# Side-chain replacements in an antibody Fv directed at a FeoA-like protein

The target was the ferrous iron transporter FeoA-like domain-containing protein.

Target sequence: MEQSILSELAVKGDCKVLKIAGDRAIKKRLLEMGFVKGTEIYVEKVAPLGDPMELVLKGYHLSLRRDEAKHVFIEKL

Starting Fv, numbered sequentially along each chain: VH: QVQLVQSGAEVKKPGSSVKVSCKASGGSTDLKYTSISWVRQAPGQGLEWMGGIVPGYGITNYAQKFQGRVTITADESTSTAYMELSSLRSEDTAVYYCARQDLLDDDEVWGQGTTVTVSS VL: DIQMTQSPSSVSTSVGDRVTITCRASQDISPFLAWYQQKPGKAPKLLIYDASNLQSGVPSRFSGSGSGTDFTLTISTLQPEDFATYYCQQYYGLSWTFGGGTKVDIK

All structures were modeled, and every binding effect is a prediction drawn from them, not a measurement.

## CDR-H2 and the target's Val36 loop

Modeling suggested that, upon heavy-chain V54L, the binder gained affinity. Val54 had only grazed the target's Val36, whereas leucine packed against it, probably because the longer hydrocarbon side chain closed a gap. Heavy-chain Leu103 also gained a backbone hydrogen bond to target Lys27. This candidate became the baseline.

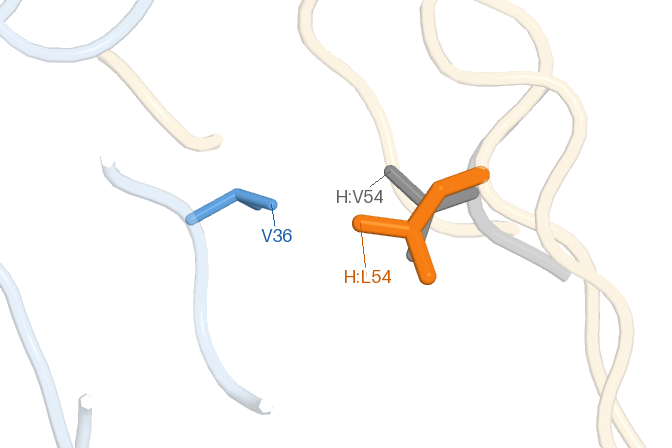
Heavy-chain V54L beside target Val36, with the old side chain gray, the new one orange and target residues blue. Throughout, dashed lines are the polar contacts of just the one model drawn; some don't hold up in repeat predictions, and the text doesn't count them.

With heavy-chain Y57F, predicted affinity roughly matched the baseline, which was retained. Removing the hydroxyl cost a hydrogen bond to the backbone of target Leu31 and contact with Gly34, but the ring stayed against Leu31 and Val36. Heavy-chain Leu103 lost its bond to Lys27, while Tyr33 gained contact with target Lys28 and a hydrogen bond to Glu32, perhaps compensating.

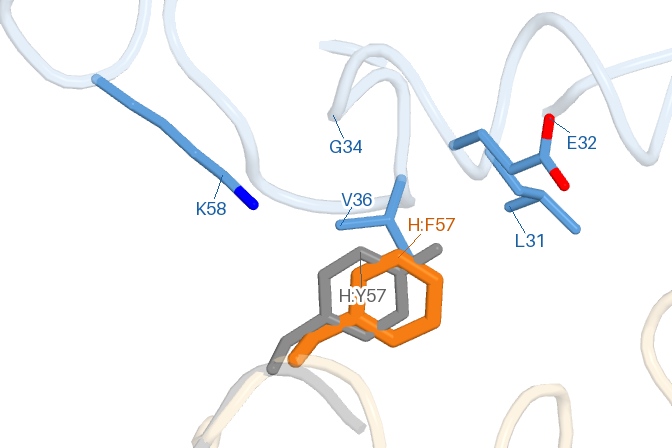
Heavy-chain Y57F with target Leu31, Glu32, Gly34, Val36 and Lys58.

## The Leu31 helix and the light-chain loops

For heavy-chain Y33L+L103F, the model expected binding to fall sharply. Both original residues, in CDR-H1 and CDR-H3 respectively, had rested on Leu31 in the target's helix. The candidate could not be placed reliably and was discarded; exchanging aromatic and aliphatic shapes may have spoiled the fit around that leucine.

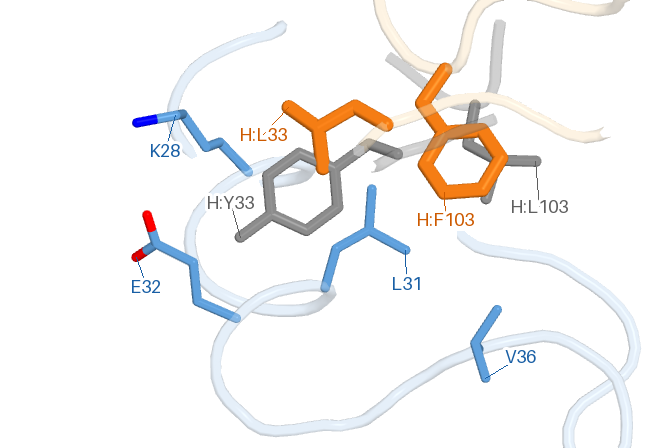
Heavy-chain Y33L+L103F, overlaid on the baseline pose, with target Lys28, Leu31, Glu32 and Val36.

The predicted effect of heavy-chain Y33F+L104V with light-chain S30T+G93R was improved engagement. Phe33 extended its packing from target Leu31 to Lys28 and Glu32. The smaller Val104 gave up packing on Lys27 and Leu31 but kept its backbone bond to Lys27, although neighboring Leu103 lost its own. Thr30 preserved a backbone bond to target Gln3, and Arg93 in CDR-L3 added a salt bridge to target Glu75. That charge pair plausibly helped, but the replacements were not separated here, and all four entered the baseline.

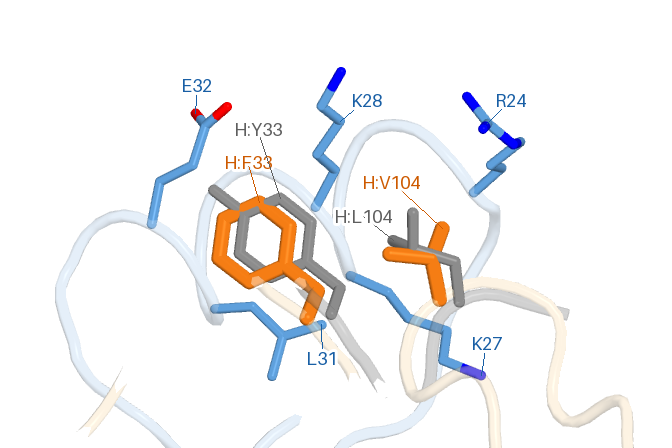
Heavy-chain Y33F+L104V with target Arg24, Lys27, Lys28, Leu31 and Glu32.

Upon heavy-chain F33L+Y57D with light-chain Y92S+L94A, the modeled binder lost much of its affinity. No dependable pose emerged, and the baseline stood. The candidate removed rings that had covered target Leu31, Val36 and Leu18, and shortened the side chain lying on Lys37 and Gly38, probably sacrificing too much packing at once.

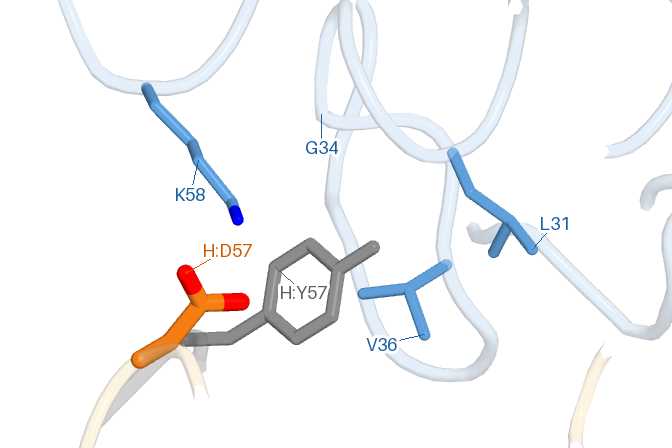
Heavy-chain Y57D, overlaid on the baseline pose, with target Leu31, Gly34, Val36 and Lys58.

With light-chain D28N+Y92L, predicted affinity increased. Asp28 in CDR-L1 had made no persistent contact, and asparagine merely brushed target Met1. Leu92 surrendered the tyrosine's hydrogen bond to target Glu75, but kept Leu18, reached Met1 and formed a backbone bond to Lys37. A compact hydrophobic residue may suit this nonpolar patch, although removing the charge at position 28 could also have contributed. Heavy-chain Phe33 lost contact with Lys28. Both replacements were carried forward.

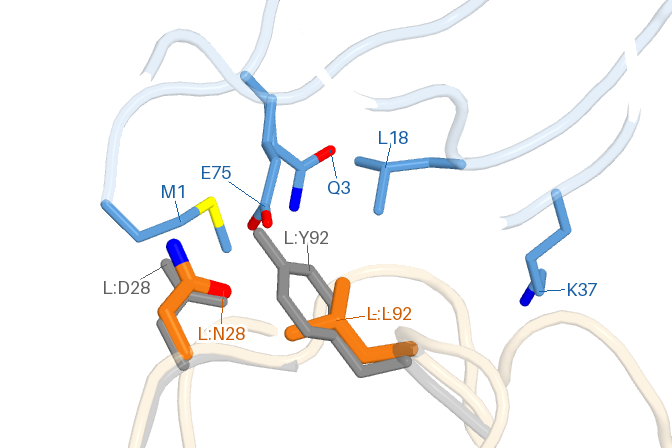
Light-chain D28N+Y92L with target Met1, Gln3, Leu18, Lys37 and Glu75.

## Charge pairs and the contacts around Lys37

For heavy-chain D105E, the model expected binding to hold. Either acid formed a salt bridge with target Arg24, whose flexible side chain presumably accommodated the extra methylene. Heavy-chain Phe33 regained Lys28, a contact that also returned in several later candidates without tracking their outcomes. The baseline kept aspartate.

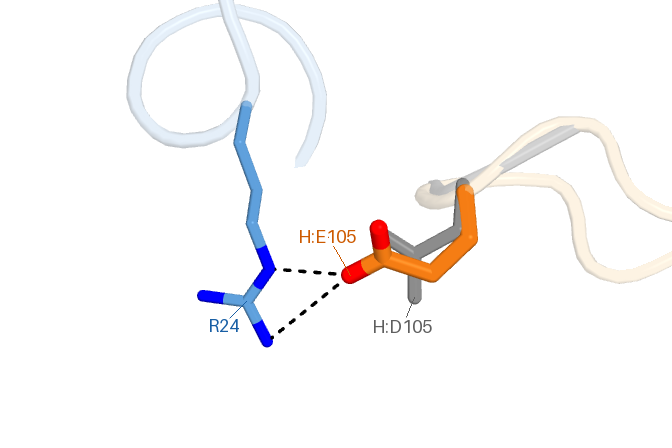
Heavy-chain D105E with target Arg24.

Light-chain Y91L+L94F reduced predicted engagement and was not adopted. Leu91 maintained the backbone bond to target Lys37, but Phe94 touched only Lys37, where leucine had also reached Gly38. Light-chain Arg93 lost its own backbone bond to Lys37, suggesting that the pair disturbed the seating of CDR-L3.

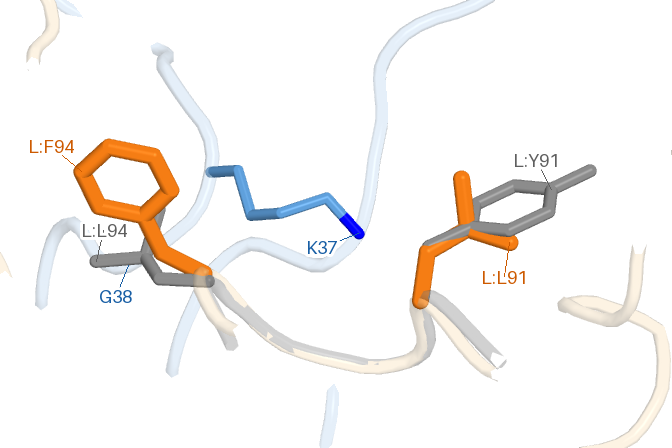
Light-chain Y91L+L94F with target Lys37 and Gly38.

Modeling suggested that, upon heavy-chain F33M with light-chain F32Y, the binder lost a great deal of affinity. The two phenylalanines had covered separate target patches, Leu31 with Glu32 and Leu18 with Lys19. Flexible methionine may have substituted poorly for a flat ring, but the pose was too uncertain to tell. The baseline was unchanged.

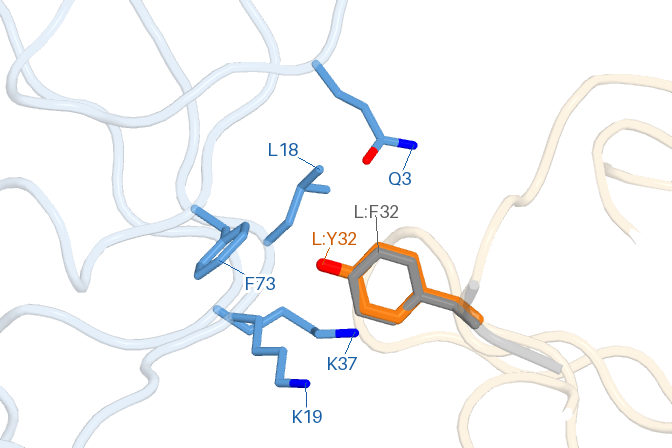
Light-chain F32Y, overlaid on the baseline pose, with target Gln3, Leu18, Lys19, Lys37 and Phe73.

With light-chain R93E, predicted affinity decreased. Glutamate lost both the salt bridge to target Glu75 and the backbone bond to Lys37, which it now only skimmed. This single replacement supported the value of arginine, which was kept; an acid near Glu75 would be expected to meet repulsion.

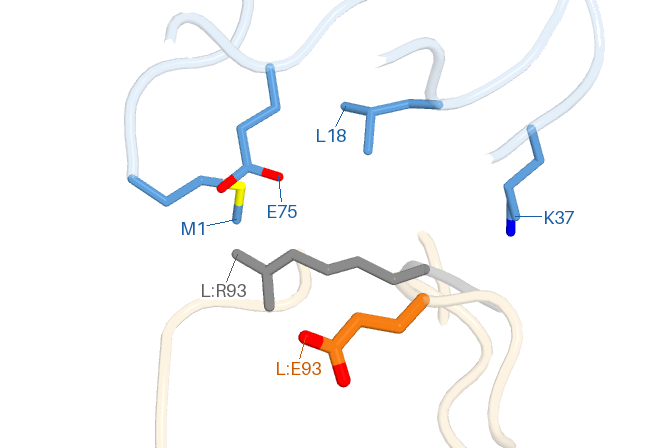
Light-chain R93E with target Met1, Leu18, Lys37 and Glu75.

## Aromatic and hydrophobic positions across both chains

For heavy-chain Y57F+I59T with light-chain F32S+R93G, the model expected a steep fall in binding. Phe57 lost its hydrogen bond, and Thr59 lost the isoleucine's marginal contacts with target Val36 and Lys37. Ser32 left Leu18 and Lys19, Gly93 could not bridge to Glu75, and light-chain Leu92 lost its bond to Lys37. Since Y57F alone had been about neutral, the light-chain losses seemed the likelier cause. The candidate was set aside.

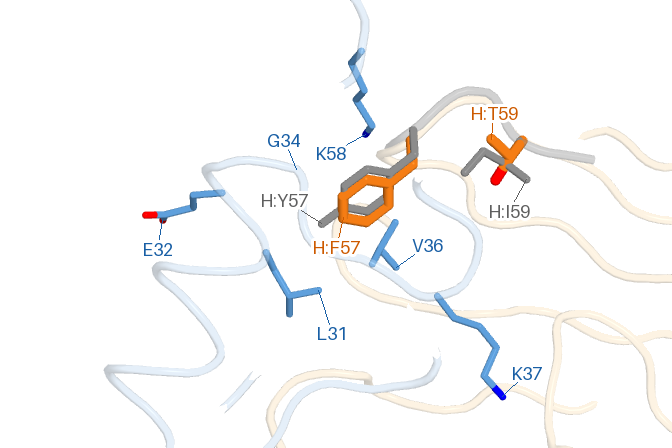
Heavy-chain Y57F+I59T with target Leu31, Glu32, Gly34, Val36, Lys37 and Lys58.

The predicted effect of heavy-chain F33Y+Y57R+D106P with light-chain L92P was greatly reduced engagement. No credible complex was obtained, and the baseline remained. Tyr33 had been accommodated before, but Arg57 put a charge where a ring had met target Val36, and Pro106 removed the acid paired with Lys27. Two prolines may also have distorted the CDR3 loops.

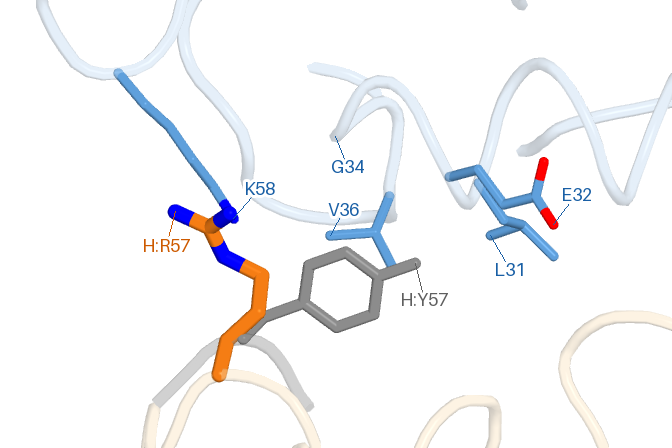
Heavy-chain Y57R, overlaid on the baseline pose, with target Leu31, Glu32, Gly34, Val36 and Lys58.

Upon heavy-chain F33N with light-chain L92Y, the modeled binder lost much of its affinity. Its placement was unresolved, and it was dropped. Tyr92 had been compatible with earlier poses, so suspicion fell mainly on Asn33, a small polar residue poorly suited to covering target Leu31.

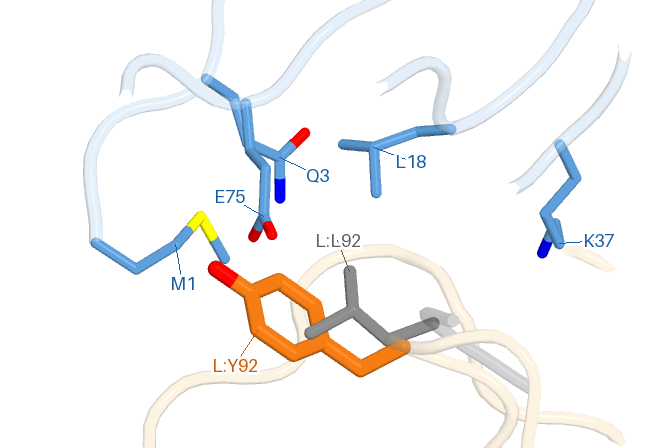
Light-chain L92Y, overlaid on the baseline pose, with target Met1, Gln3, Leu18, Lys37 and Glu75.

With heavy-chain D105G and light-chain F32V+R93F+L94N, predicted affinity decreased greatly. The salt bridges to target Arg24 and Glu75 disappeared, Val32 no longer reached Leu18 or Lys19, and Asn94 scarcely met Lys37 and Gly38. Heavy-chain Tyr57 lost Gly34, and light-chain Leu92 its bond to Lys37. Phe93 spread over target Lys16, Val17, Leu18, Gly38 and Glu75, but apparently could not offset these losses. The baseline was retained.

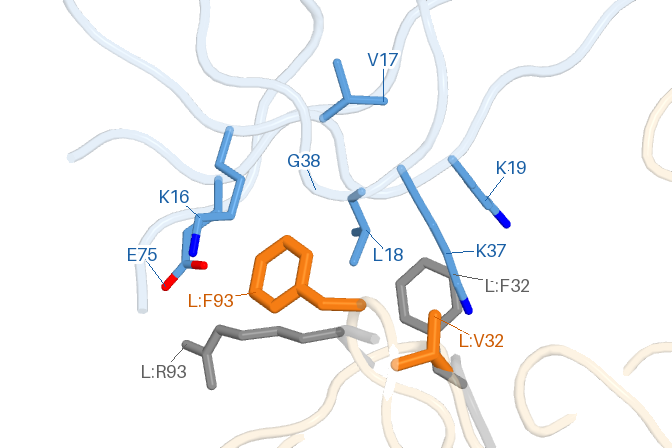
Light-chain F32V+R93F with target Lys16, Val17, Leu18, Lys19, Lys37, Gly38 and Glu75.

For light-chain F32Y+R93K, the model expected binding to fall sharply. Tyr32 still lay on target Leu18 and Lys19, and Lys93 kept both the Glu75 salt bridge and the Lys37 backbone bond. The contacts therefore did not explain the result, and neither replacement was kept.

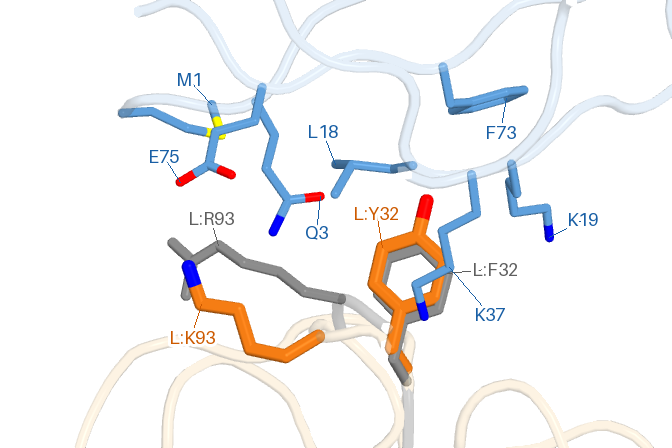
Light-chain F32Y+R93K with target Met1, Gln3, Leu18, Lys19, Lys37, Phe73 and Glu75.

Heavy-chain Y57H with light-chain L92N greatly reduced predicted engagement. His57 preserved the bond to the backbone of target Leu31 but lost Gly34. Asn92 withdrew from Met1 and Leu18 and lost its bond to Lys37, as might be expected of a polar residue on a hydrophobic patch. Heavy-chain Lys32 gained a salt bridge to target Glu32, while light-chain Arg93 approached the like-charged target Lys16. The baseline stood.

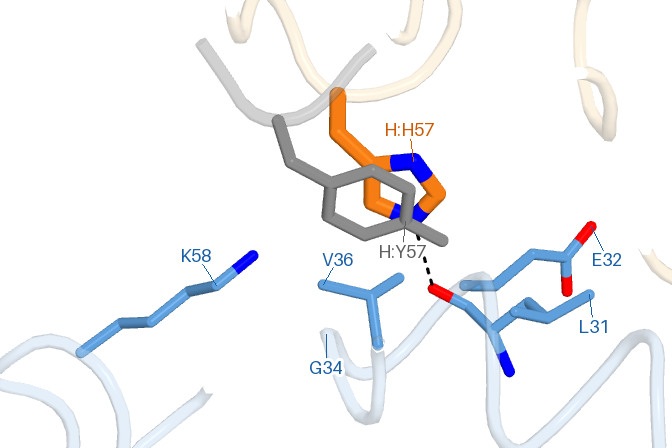
Heavy-chain Y57H with target Leu31, Glu32, Gly34, Val36 and Lys58.

Modeling suggested that, upon heavy-chain V104N+D106S with light-chain F32W+L94V, the binder suffered a large loss of affinity. The candidate had no trustworthy pose and was not adopted. Possible causes included a polar residue replacing the valine against target Arg24, loss of the Lys27 salt bridge, crowding by tryptophan near Leu18 and reduced reach toward Gly38.

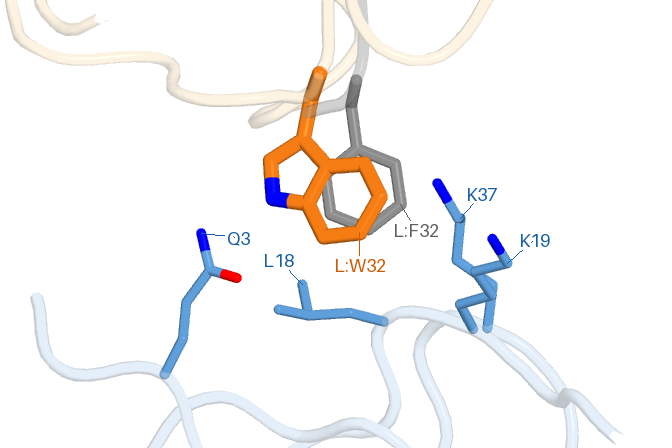
Light-chain F32W, overlaid on the baseline pose, with target Gln3, Leu18, Lys19 and Lys37.

## The interface as a whole

The best design combined heavy-chain Y33F+V54L+L104V with light-chain D28N+S30T+Y92L+G93R. Its interface was modeled with confidence, and it was predicted to bind far better than the starting Fv.

Final sequence: VH: QVQLVQSGAEVKKPGSSVKVSCKASGGSTDLKFTSISWVRQAPGQGLEWMGGILPGYGITNYAQKFQGRVTITADESTSTAYMELSSLRSEDTAVYYCARQDLVDDDEVWGQGTTVTVSS VL: DIQMTQSPSSVSTSVGDRVTITCRASQNITPFLAWYQQKPGKAPKLLIYDASNLQSGVPSRFSGSGSGTDFTLTISTLQPEDFATYYCQQYLRLSWTFGGGTKVDIK

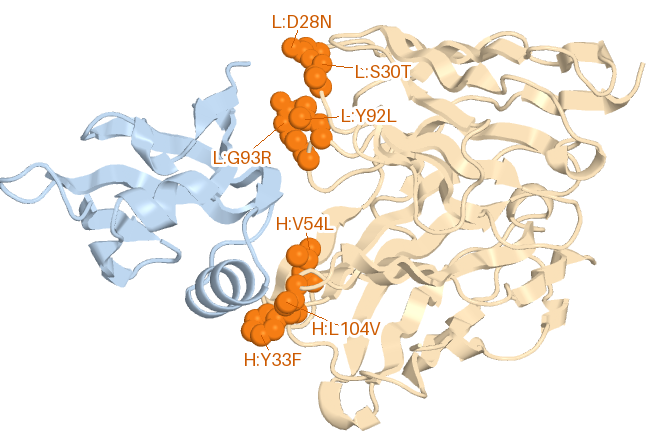
The final complex, with the target pale blue, the binder pale orange and side chains differing from the start as orange spheres.

The predictions favored hydrophobic cover for two target patches. Around Leu31 and Val36, the heavy chain supplied aromatic residues at 33 and 57 and leucines at 54 and 103; the hydroxyl at 57 appeared dispensable. Around Met1, Leu18 and Lys19, the light chain supplied Phe32 and Leu92. Light-chain Leu94 lay on target Lys37 and Gly38, and the backbone of light-chain residues 91 to 93 bonded to Lys37.

The favored design also complemented the surrounding charges. Heavy-chain position 105 offered either acid to target Arg24, heavy-chain Asp106 paired with Lys27, light-chain Asp50 with Lys19, and light-chain Arg93 with Glu75.

The predictions argued most directly against an acid at light-chain 93. They also disfavored nonaromatic residues at heavy-chain 33, polar or proline residues at light-chain 92, removal of the acids at heavy-chain 105 and 106, and departures from light-chain Phe32 or Leu94, although these were tested only in combination with other replacements.